# Nanobody changes against a TerB family tellurite resistance protein

Target, from a Myxococcales bacterium: MTDATQSSGGLTPEVIDVFARGLYHLANVDGIDAREERLIQEFLEETGSDLTLEALKGSAFSPVEAAMVLETSHIRRVFVKAAVAMVRADGVYSDAERHAIGELADAFDMSNAEFGDIEQEAARVSLD

Starting nanobody, numbered sequentially: EVQLVESGGGLVQAGGSLRLSCVASGIDVRRALLAWYRQPPGNERDWVATILAPFTDYADSVKGRFTVSRDNAKNTLYLQMNSLEPEDTATYYCWDFGNDIWGQGTLVTVSS

This is the structural model for those sequences.
């Protein structure tokens, strides 16, 4: 037992929830596929979340909410890159998907140059 | 209180390998967004790698050579560095985004 004040760390359930909802909705812009579902399922399992894909399917997502919850540039960058990499996983990166992720990048105050850099980095992750 | 302690740095010849460790306390690495940064002598900190499993992300300069991983039982984040080059010489820091906490760093020196 100790009286020392501790800063709790790690991602809150709220952050994990926003991340999962965002990935699902961005993947589902053109209809989510099995690989995208598997990646999101792995994220939920690895973070110990109680959310299910069924719950995400019924959920809402807003770039403004994401910006309020994902406050640092670092997590915002990770999220945008994860989203681009995931939607490119089947070799297709549609204009609708790019537009949706671009609106998120705008809500995150990401410059067009930074967003473009992230897209190029994510393209190198997938084998296209 | 959240604490991050890096270790595993040292002197290594170009082409060699090192494995860095970041032992966390006060957080659960499973639920953390953790990153490695490095600060070359006389320069600012540069991002190296990030993990929020299963998602990982790497700076272009280290892709294919560095691998980030974790051991949940030991609450530890690792950075496996292969094919080291003199340009990799830096103090390496572990960073916890959620609390904005940095470790104190571990020095890696790569000699030619």
């Amino acid at each position: 037992m100790t009286d020392a004040t501790q800063s709790s760390g790690g991602l809150t359930p709220e952050v994990i929830d926003v991340f999962a909802r965002g990935l699902y909705h961005l993947a589902n812009v053109d209809g989510i596929d099995a690989r995208e579902e598997r990646l999101i399922q792995e994220f939920l399992e690895e973070t110990g979340s109680d959310l299910t894909l069924e719950a995400l399917k019924g959920s809402a997502f807003s770039p403004v909410e994401a910006a309020m919850v994902l406050e640092t540039s670092h997590i915002r960058r990770v999220f945008v890159k994860a989203a681009v990499a995931m939607v490119r996983a089947d070799g297709v990166y549609s204009d609708a998907e790019r537009h949706a992720i671009g609106e998120l990048a705008d809500a995150f105050d990401m410059s067009n140059a930074e967003f473009g850099d992230i897209e190029q980095e994510a393209a190198r992750v997938s084998l296209d | 209180e959240v604490q991050l302690v890096e270790s595993g740095g040292g002197l290594v010849q170009a082409g060699g390998s090192l494995r860095l460790s970041c032992v966390a306390s006060g957080i659960d690495v499973r639920r953390a967004l953790l990153a490695w940064y490095r600060q070359p002598p006389g320069n600012e900190r540069d991002w190296v790698a990030t993990i929020l499993a299963p998602f990982t992300d790497y700076a272009d300069s280290v892709k294919g050579r560095f691998t980030v991983s974790r051991d949940n039982a030991k609450n530890t984040l690792y950075l496996q560095m292969n094919s080291l080059e003199p340009e990799d010489t830096a103090t390496y820091y572990c960073w916890d985004f959620g609390n904005d906490i940095w470790g104190q760093g571990t020095l890696v020196t790569v000699s030619s």

All structures and outcomes here are computed, with nothing measured in a lab.

## Step 1: methionine in place of Arg30

What effect is expected relative to the parent, the best design so far?

Result: Binding is expected to diminish, so the parent stays. Arg30, in CDR1, only grazes target Glu46, Thr47 and Gly48, yet the variant has no reliable pose. Losing a positive charge near a glutamate may matter.

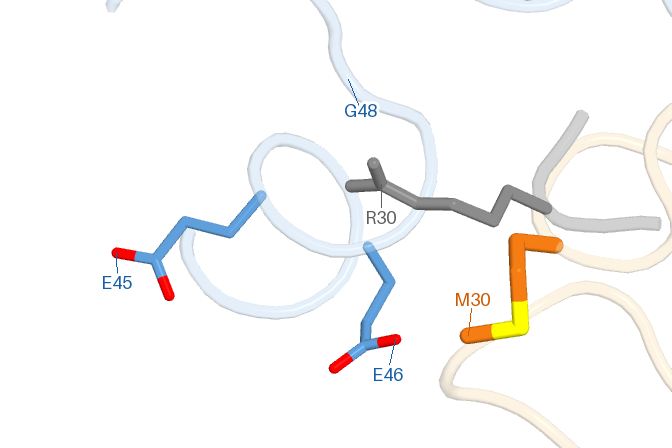
Methionine in place of Arg30, overlaid on the parent's pose near target Glu45, Glu46 and Gly48 (old side chain gray, new orange, target blue). Only one of the repeated predictions is pictured each time, with dashes for its possible hydrogen bonds; the description keeps to bonds found in a majority of the models.

## Step 2: histidine in place of Asp96

Does this change sacrifice binding strength?

Result: Yes, predicted strength drops, and the parent stays. Asp96, in CDR3, just brushes target Gly9, and the variant cannot be placed confidently. So faint a contact does not explain the loss.

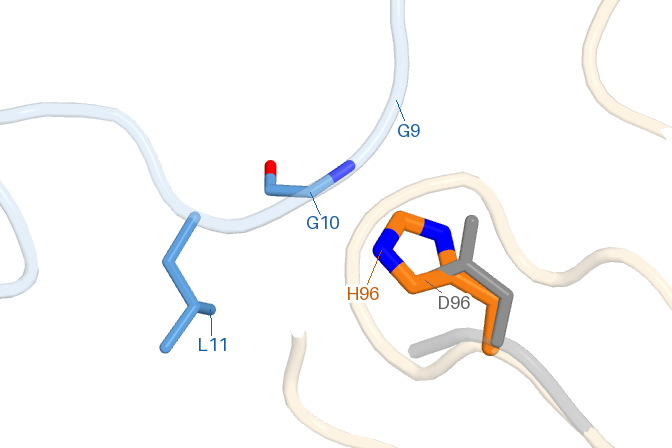
Histidine in place of Asp96, overlaid on the parent's pose near target Gly9, Gly10 and Leu11.

## Step 3: aspartate in place of Leu33, threonine in place of Pro54, leucine in place of Phe97

Do these changes affect binding?

Result: They seem to: predicted binding weakens, and none is kept. In the parent, Leu33 (CDR1) rests against target His74 and Val78, Pro54 (CDR2) against Glu42 and Phe43, and Phe97 (CDR3) against His74. The variant's pose is uncertain. Burying aspartate beside a valine could be costly, though no change is tested alone.

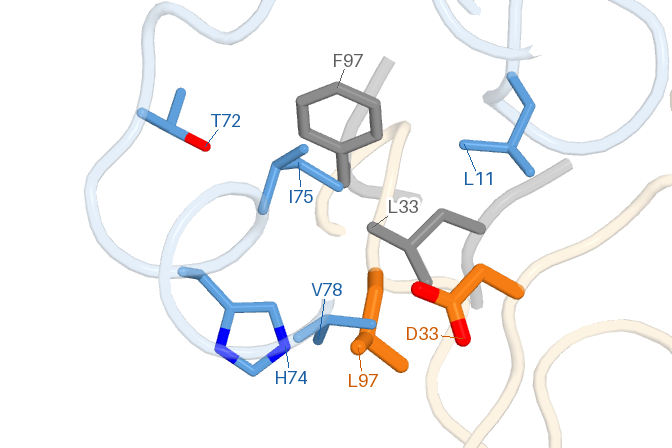
Aspartate in place of Leu33 and leucine in place of Phe97, near target His74, Ile75 and Val78.

## Step 4: asparagine in place of Ala32

What happens to binding in this variant?

Result: It likely stays put, as does the parent. Ala32, in CDR1, has no stable target contact. Asparagine grazes target Leu11, and binder Arg30 settles against target Glu46, apparently adding little.

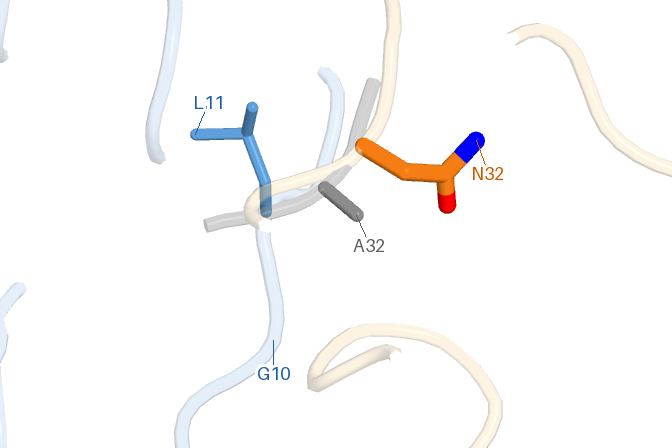
Asparagine in place of Ala32, near target Gly10 and Leu11.

## Step 5: methionine in place of Arg30, threonine in place of Leu33

Claim: this variant binds better than the parent. Agree or disagree?

Result: Disagree; it is predicted to bind worse and is dropped. No dependable pose emerges. Threonine offers less nonpolar surface for target His74 and Val78, but the methionine already hurts alone, so threonine's share is unknown.

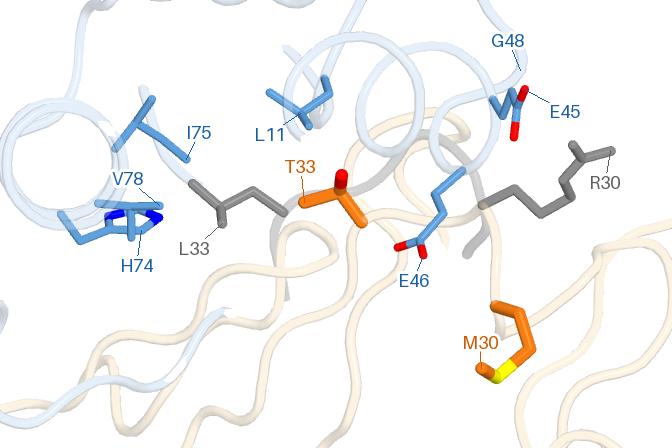
Methionine in place of Arg30 and threonine in place of Leu33, near target Glu46, Gly48, His74 and Val78.

## Step 6: tyrosine in place of Arg31, methionine in place of Phe55, leucine in place of Asp57

Do these changes help or harm?

Result: They harm predicted binding, so the parent stays. Arg31 (CDR1) makes a backbone hydrogen bond with target Leu11. In CDR2, Phe55 lies against target Phe19, Leu23, Phe43 and Ala82, while Asp57 forms a salt bridge with Lys81. The variant has no trustworthy pose, possibly from losing the ring, the charge or both.

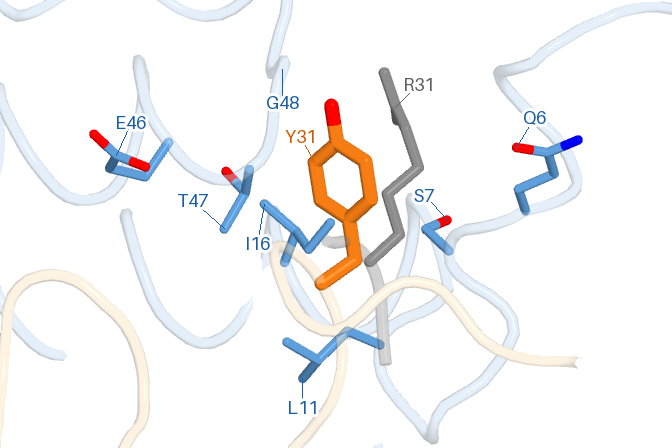
Tyrosine in place of Arg31, near target Leu11, Ile16 and Thr47.

## Step 7: tyrosine in place of Phe97

What is the expected effect on binding?

Result: Essentially none is expected, and the parent stays. The ring leaves target His74 for Leu11 and Thr72, apparently an even trade.

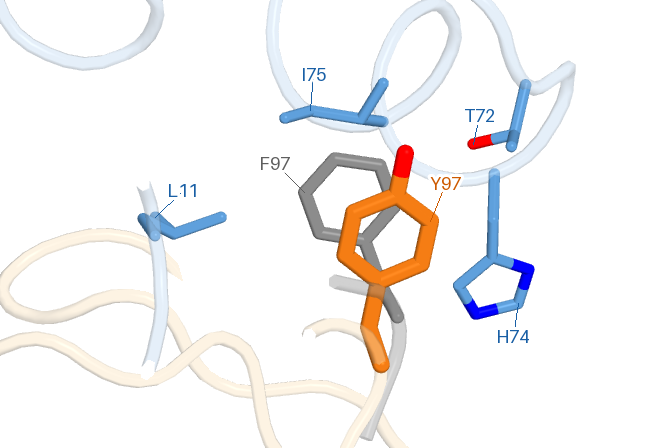
Tyrosine in place of Phe97, near target Leu11, Thr72 and His74.

## Step 8: phenylalanine in place of Leu33, alanine in place of Asp57

Does this pair sacrifice binding strength?

Result: Yes, predicted strength falls, and neither is kept. The variant cannot be positioned reliably. Phenylalanine may crowd target His74 and Val78, and alanine cannot form the salt bridge with target Lys81; either could be responsible.

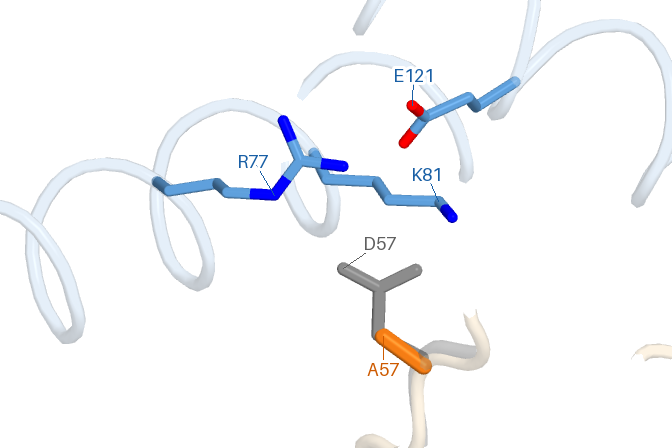
Alanine in place of Asp57, overlaid on the parent's pose near target Arg77, Lys81 and Glu121.

## Step 9: leucine in place of Arg31, leucine in place of Phe97

Do these changes affect binding?

Result: They don't appear to in the prediction, so the parent stays. Leu31 keeps the backbone hydrogen bond with target Leu11, which needs no particular side chain, and adds packing against Thr47. Leu97 only skims target His74 and Val78. A gain and a loss may cancel.

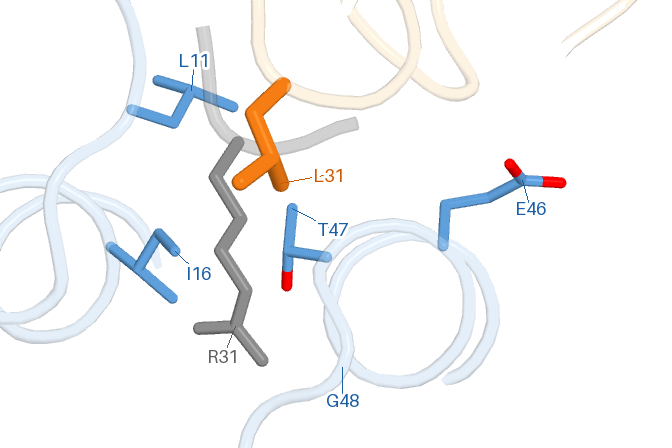
Leucine in place of Arg31, near target Leu11 and Thr47.

## Step 10: lysine in place of Arg30, methionine in place of Leu52, serine in place of Asp57

What happens to binding here?

Result: It is predicted to go down, and the parent stays. Leu52, in CDR2, nestles against target Leu11, Phe19 and Phe43; the variant's placement is unresolved. Lysine preserves a charge, but serine gives up the salt bridge with target Lys81, one plausible cause.

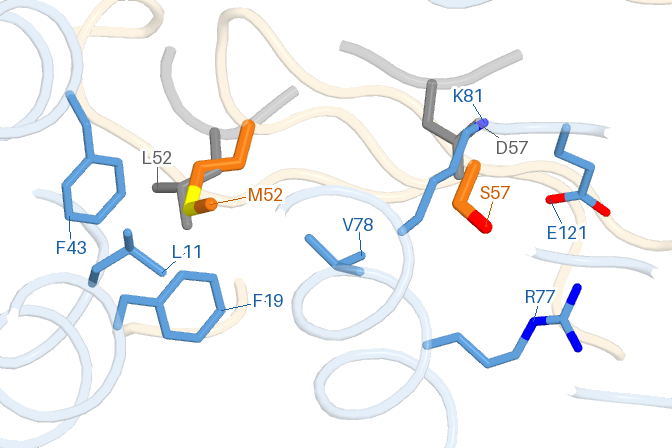
Methionine in place of Leu52 and serine in place of Asp57, near target Phe19, Phe43 and Lys81.

## Step 11: histidine in place of Pro54, glutamate in place of Phe97

Claim: this variant binds better than the parent. Agree or disagree?

Result: Agree; it is predicted to bind better and becomes the parent. The pose shifts. His54 meets target Glu46, where proline met Glu42 and Phe43. Glu97 hydrogen-bonds to target Thr72, replacing ring contact with His74, which binder framework residue Trp47 now covers.

Binder Arg31 trades its bond to target Leu11 for one to the Thr47 backbone, while binder Leu33 and Leu52 lose target Val78 and Phe43, respectively. The new polar contacts may favor this pose, but neither change can be credited alone.

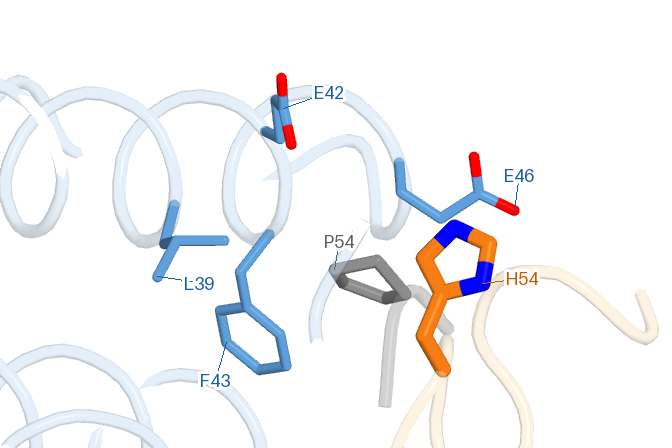
Histidine in place of Pro54, near target Glu42, Phe43 and Glu46.

## Step 12: glycine in place of Ala53

Does this change help or harm?

Result: It helps predicted binding and is carried forward. Ala53, in CDR2, presses on target Phe43, whereas glycine hardly touches it. Binder Leu52 and His54 now both reach Phe43, and His54 also meets target Glu42, although binder Arg31 loses its hold on target Thr47 and Gly48. Removing the methyl group probably lets the neighbors settle closer.

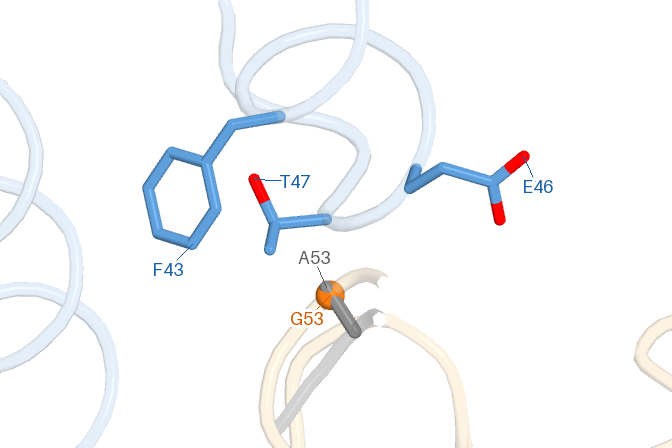
Glycine in place of Ala53, near target Phe43, Glu46 and Thr47.

## Step 13: methionine in place of Arg30, valine in place of Leu52, methionine in place of Asn99

What is the expected effect on binding?

Result: Binding is expected to improve, and all three enter the parent. Met30 extends arginine's contact with target Thr47 to Gly48. Val52 keeps target Phe19 and Phe43 and adds Val78. In CDR3, Met99 lies against target Gly9, giving up asparagine's hydrogen bond to the Gly10 backbone. Binder Leu33 moves from target Ile75 to Thr12, and binder Glu97 picks up Ile75.

Better nonpolar packing may explain the gain. Met30 hurts in step 1, so its effect may depend on the pose, or its companions may outweigh it.

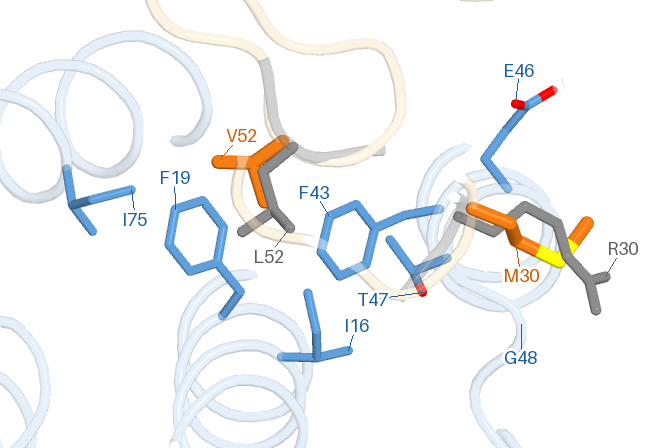
Methionine in place of Arg30 and valine in place of Leu52, near target Phe19, Phe43, Thr47 and Gly48.

## Step 14: valine in place of Thr50, threonine in place of Asp96, tryptophan in place of Glu97

Do these changes sacrifice binding strength?

Result: Yes, predicted strength falls sharply, and the parent stays. Val50, in CDR2, retains threonine's contact with target Val78, while Thr96 loses a faint one with Thr12. Trp97 lies against target Val15 and Ile75 but lacks the hydrogen bond to Thr72. The pose shifts, and binder Met30 and Leu33 lose contacts. The bulky ring may displace the nanobody, though it is not tested alone.

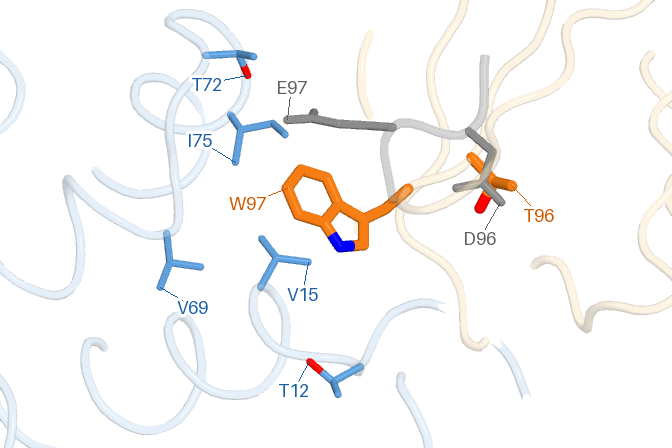
Threonine in place of Asp96 and tryptophan in place of Glu97, near target Thr12, Val15, Thr72 and Ile75.

## Step 15: asparagine in place of Ala32, valine in place of Leu33

Does this pair affect binding?

Result: It seems to: predicted binding weakens, and neither is kept. Asn32 hydrogen-bonds to target Thr12, which alanine only brushes. Val33 keeps leucine's contact with target Val15 but swaps Thr12 for Ile75. Asparagine is neutral in step 4, casting suspicion on the shorter valine, although that step uses an earlier pose.

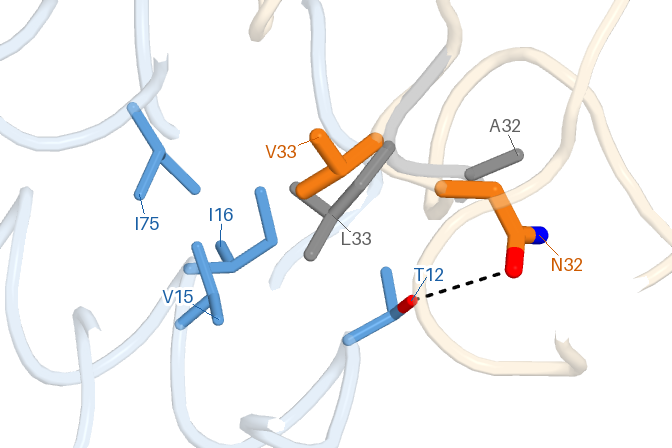
Asparagine in place of Ala32 and valine in place of Leu33, near target Thr12, Val15 and Ile75.

## Step 16: phenylalanine in place of Gly53, aspartate in place of Thr56, tyrosine in place of Gly98

What happens to binding here?

Result: It is predicted to drop steeply, so the parent stays. Phe53 presses against target Glu42, Phe43 and Glu46. Asp56, in CDR2, turns a glancing contact with target Lys81 into a backbone hydrogen bond. Tyr98, in CDR3, meets target Gly10 and Thr12 but loses glycine's backbone bond with Leu11. The pose shifts, pulling binder Met30 off target Thr47 and Gly48. Rings probably fit poorly where glycines allow close approach.

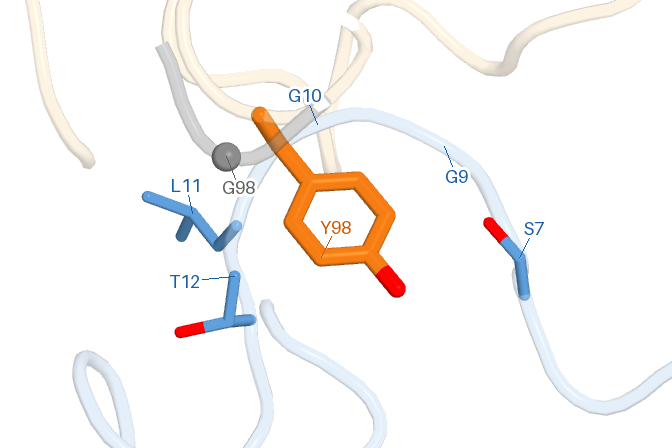
Tyrosine in place of Gly98, near target Gly10, Leu11 and Thr12.

## Step 17: valine in place of Leu33, arginine in place of Phe55, asparagine in place of Asp57

Claim: this variant binds better than the parent. Agree or disagree?

Result: Disagree; it is predicted to bind far worse and is dropped. No convincing pose remains. In the parent, Phe55 sits among target Leu23, Phe43, Ala82 and Leu127, a nonpolar setting ill suited to arginine. Asparagine cannot maintain Asp57's salt bridges with target Arg77 and Lys81. Val33 may also contribute.

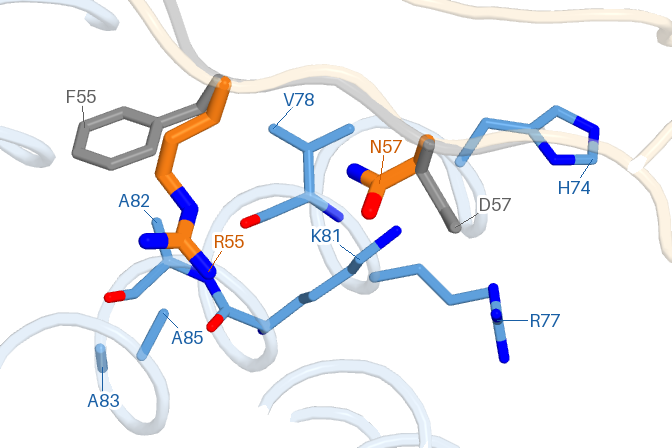
Arginine in place of Phe55 and asparagine in place of Asp57, overlaid on the parent's pose near target Arg77, Lys81 and Ala82.

## The best design

The step 13 design, carrying the changes from steps 11 to 13, has a confidently modelled interface and is predicted to bind far better than the start.

Its sequence: EVQLVESGGGLVQAGGSLRLSCVASGIDVMRALLAWYRQPPGNERDWVATIVGHFTDYADSVKGRFTVSRDNAKNTLYLQMNSLEPEDTATYYCWDEGMDIWGQGTLVTVSS

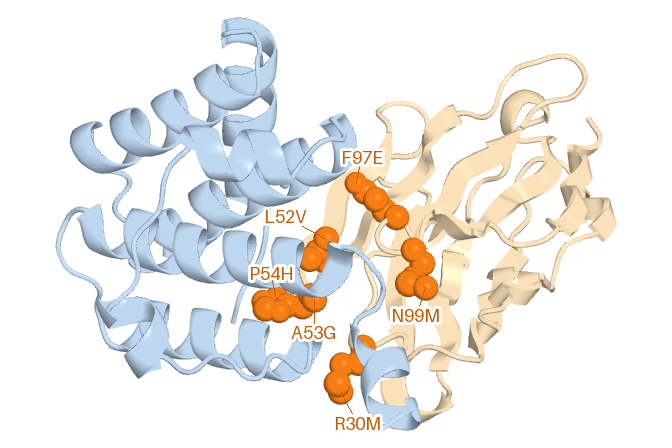
The final complex, with the target pale blue, the binder pale orange and side chains that differ from the start as orange spheres.

## What this target wants from a binder

The predictions favor a nonpolar CDR2 core, with binder Val52 and Phe55 against the target surface around Phe19, Leu23, Phe43 and Val78. Between them, tiny Gly53, the only gain isolated to one change, appears to make room for His54 at target Glu42 and Phe43.

Around this core, they favor acidic binder Asp57 facing target Arg77 and Lys81, Glu97 hydrogen-bonding to target Thr72, and Gly98 pairing with the target's Leu11 backbone. Binder Met30, Leu33, Trp47 and Met99 supply further nonpolar packing.

They argue against large rings at binder positions 53 and 98, tryptophan at 97, and replacing Leu33, Phe55 or Asp57. Each warning rests on combined changes, so individual blame remains an inference.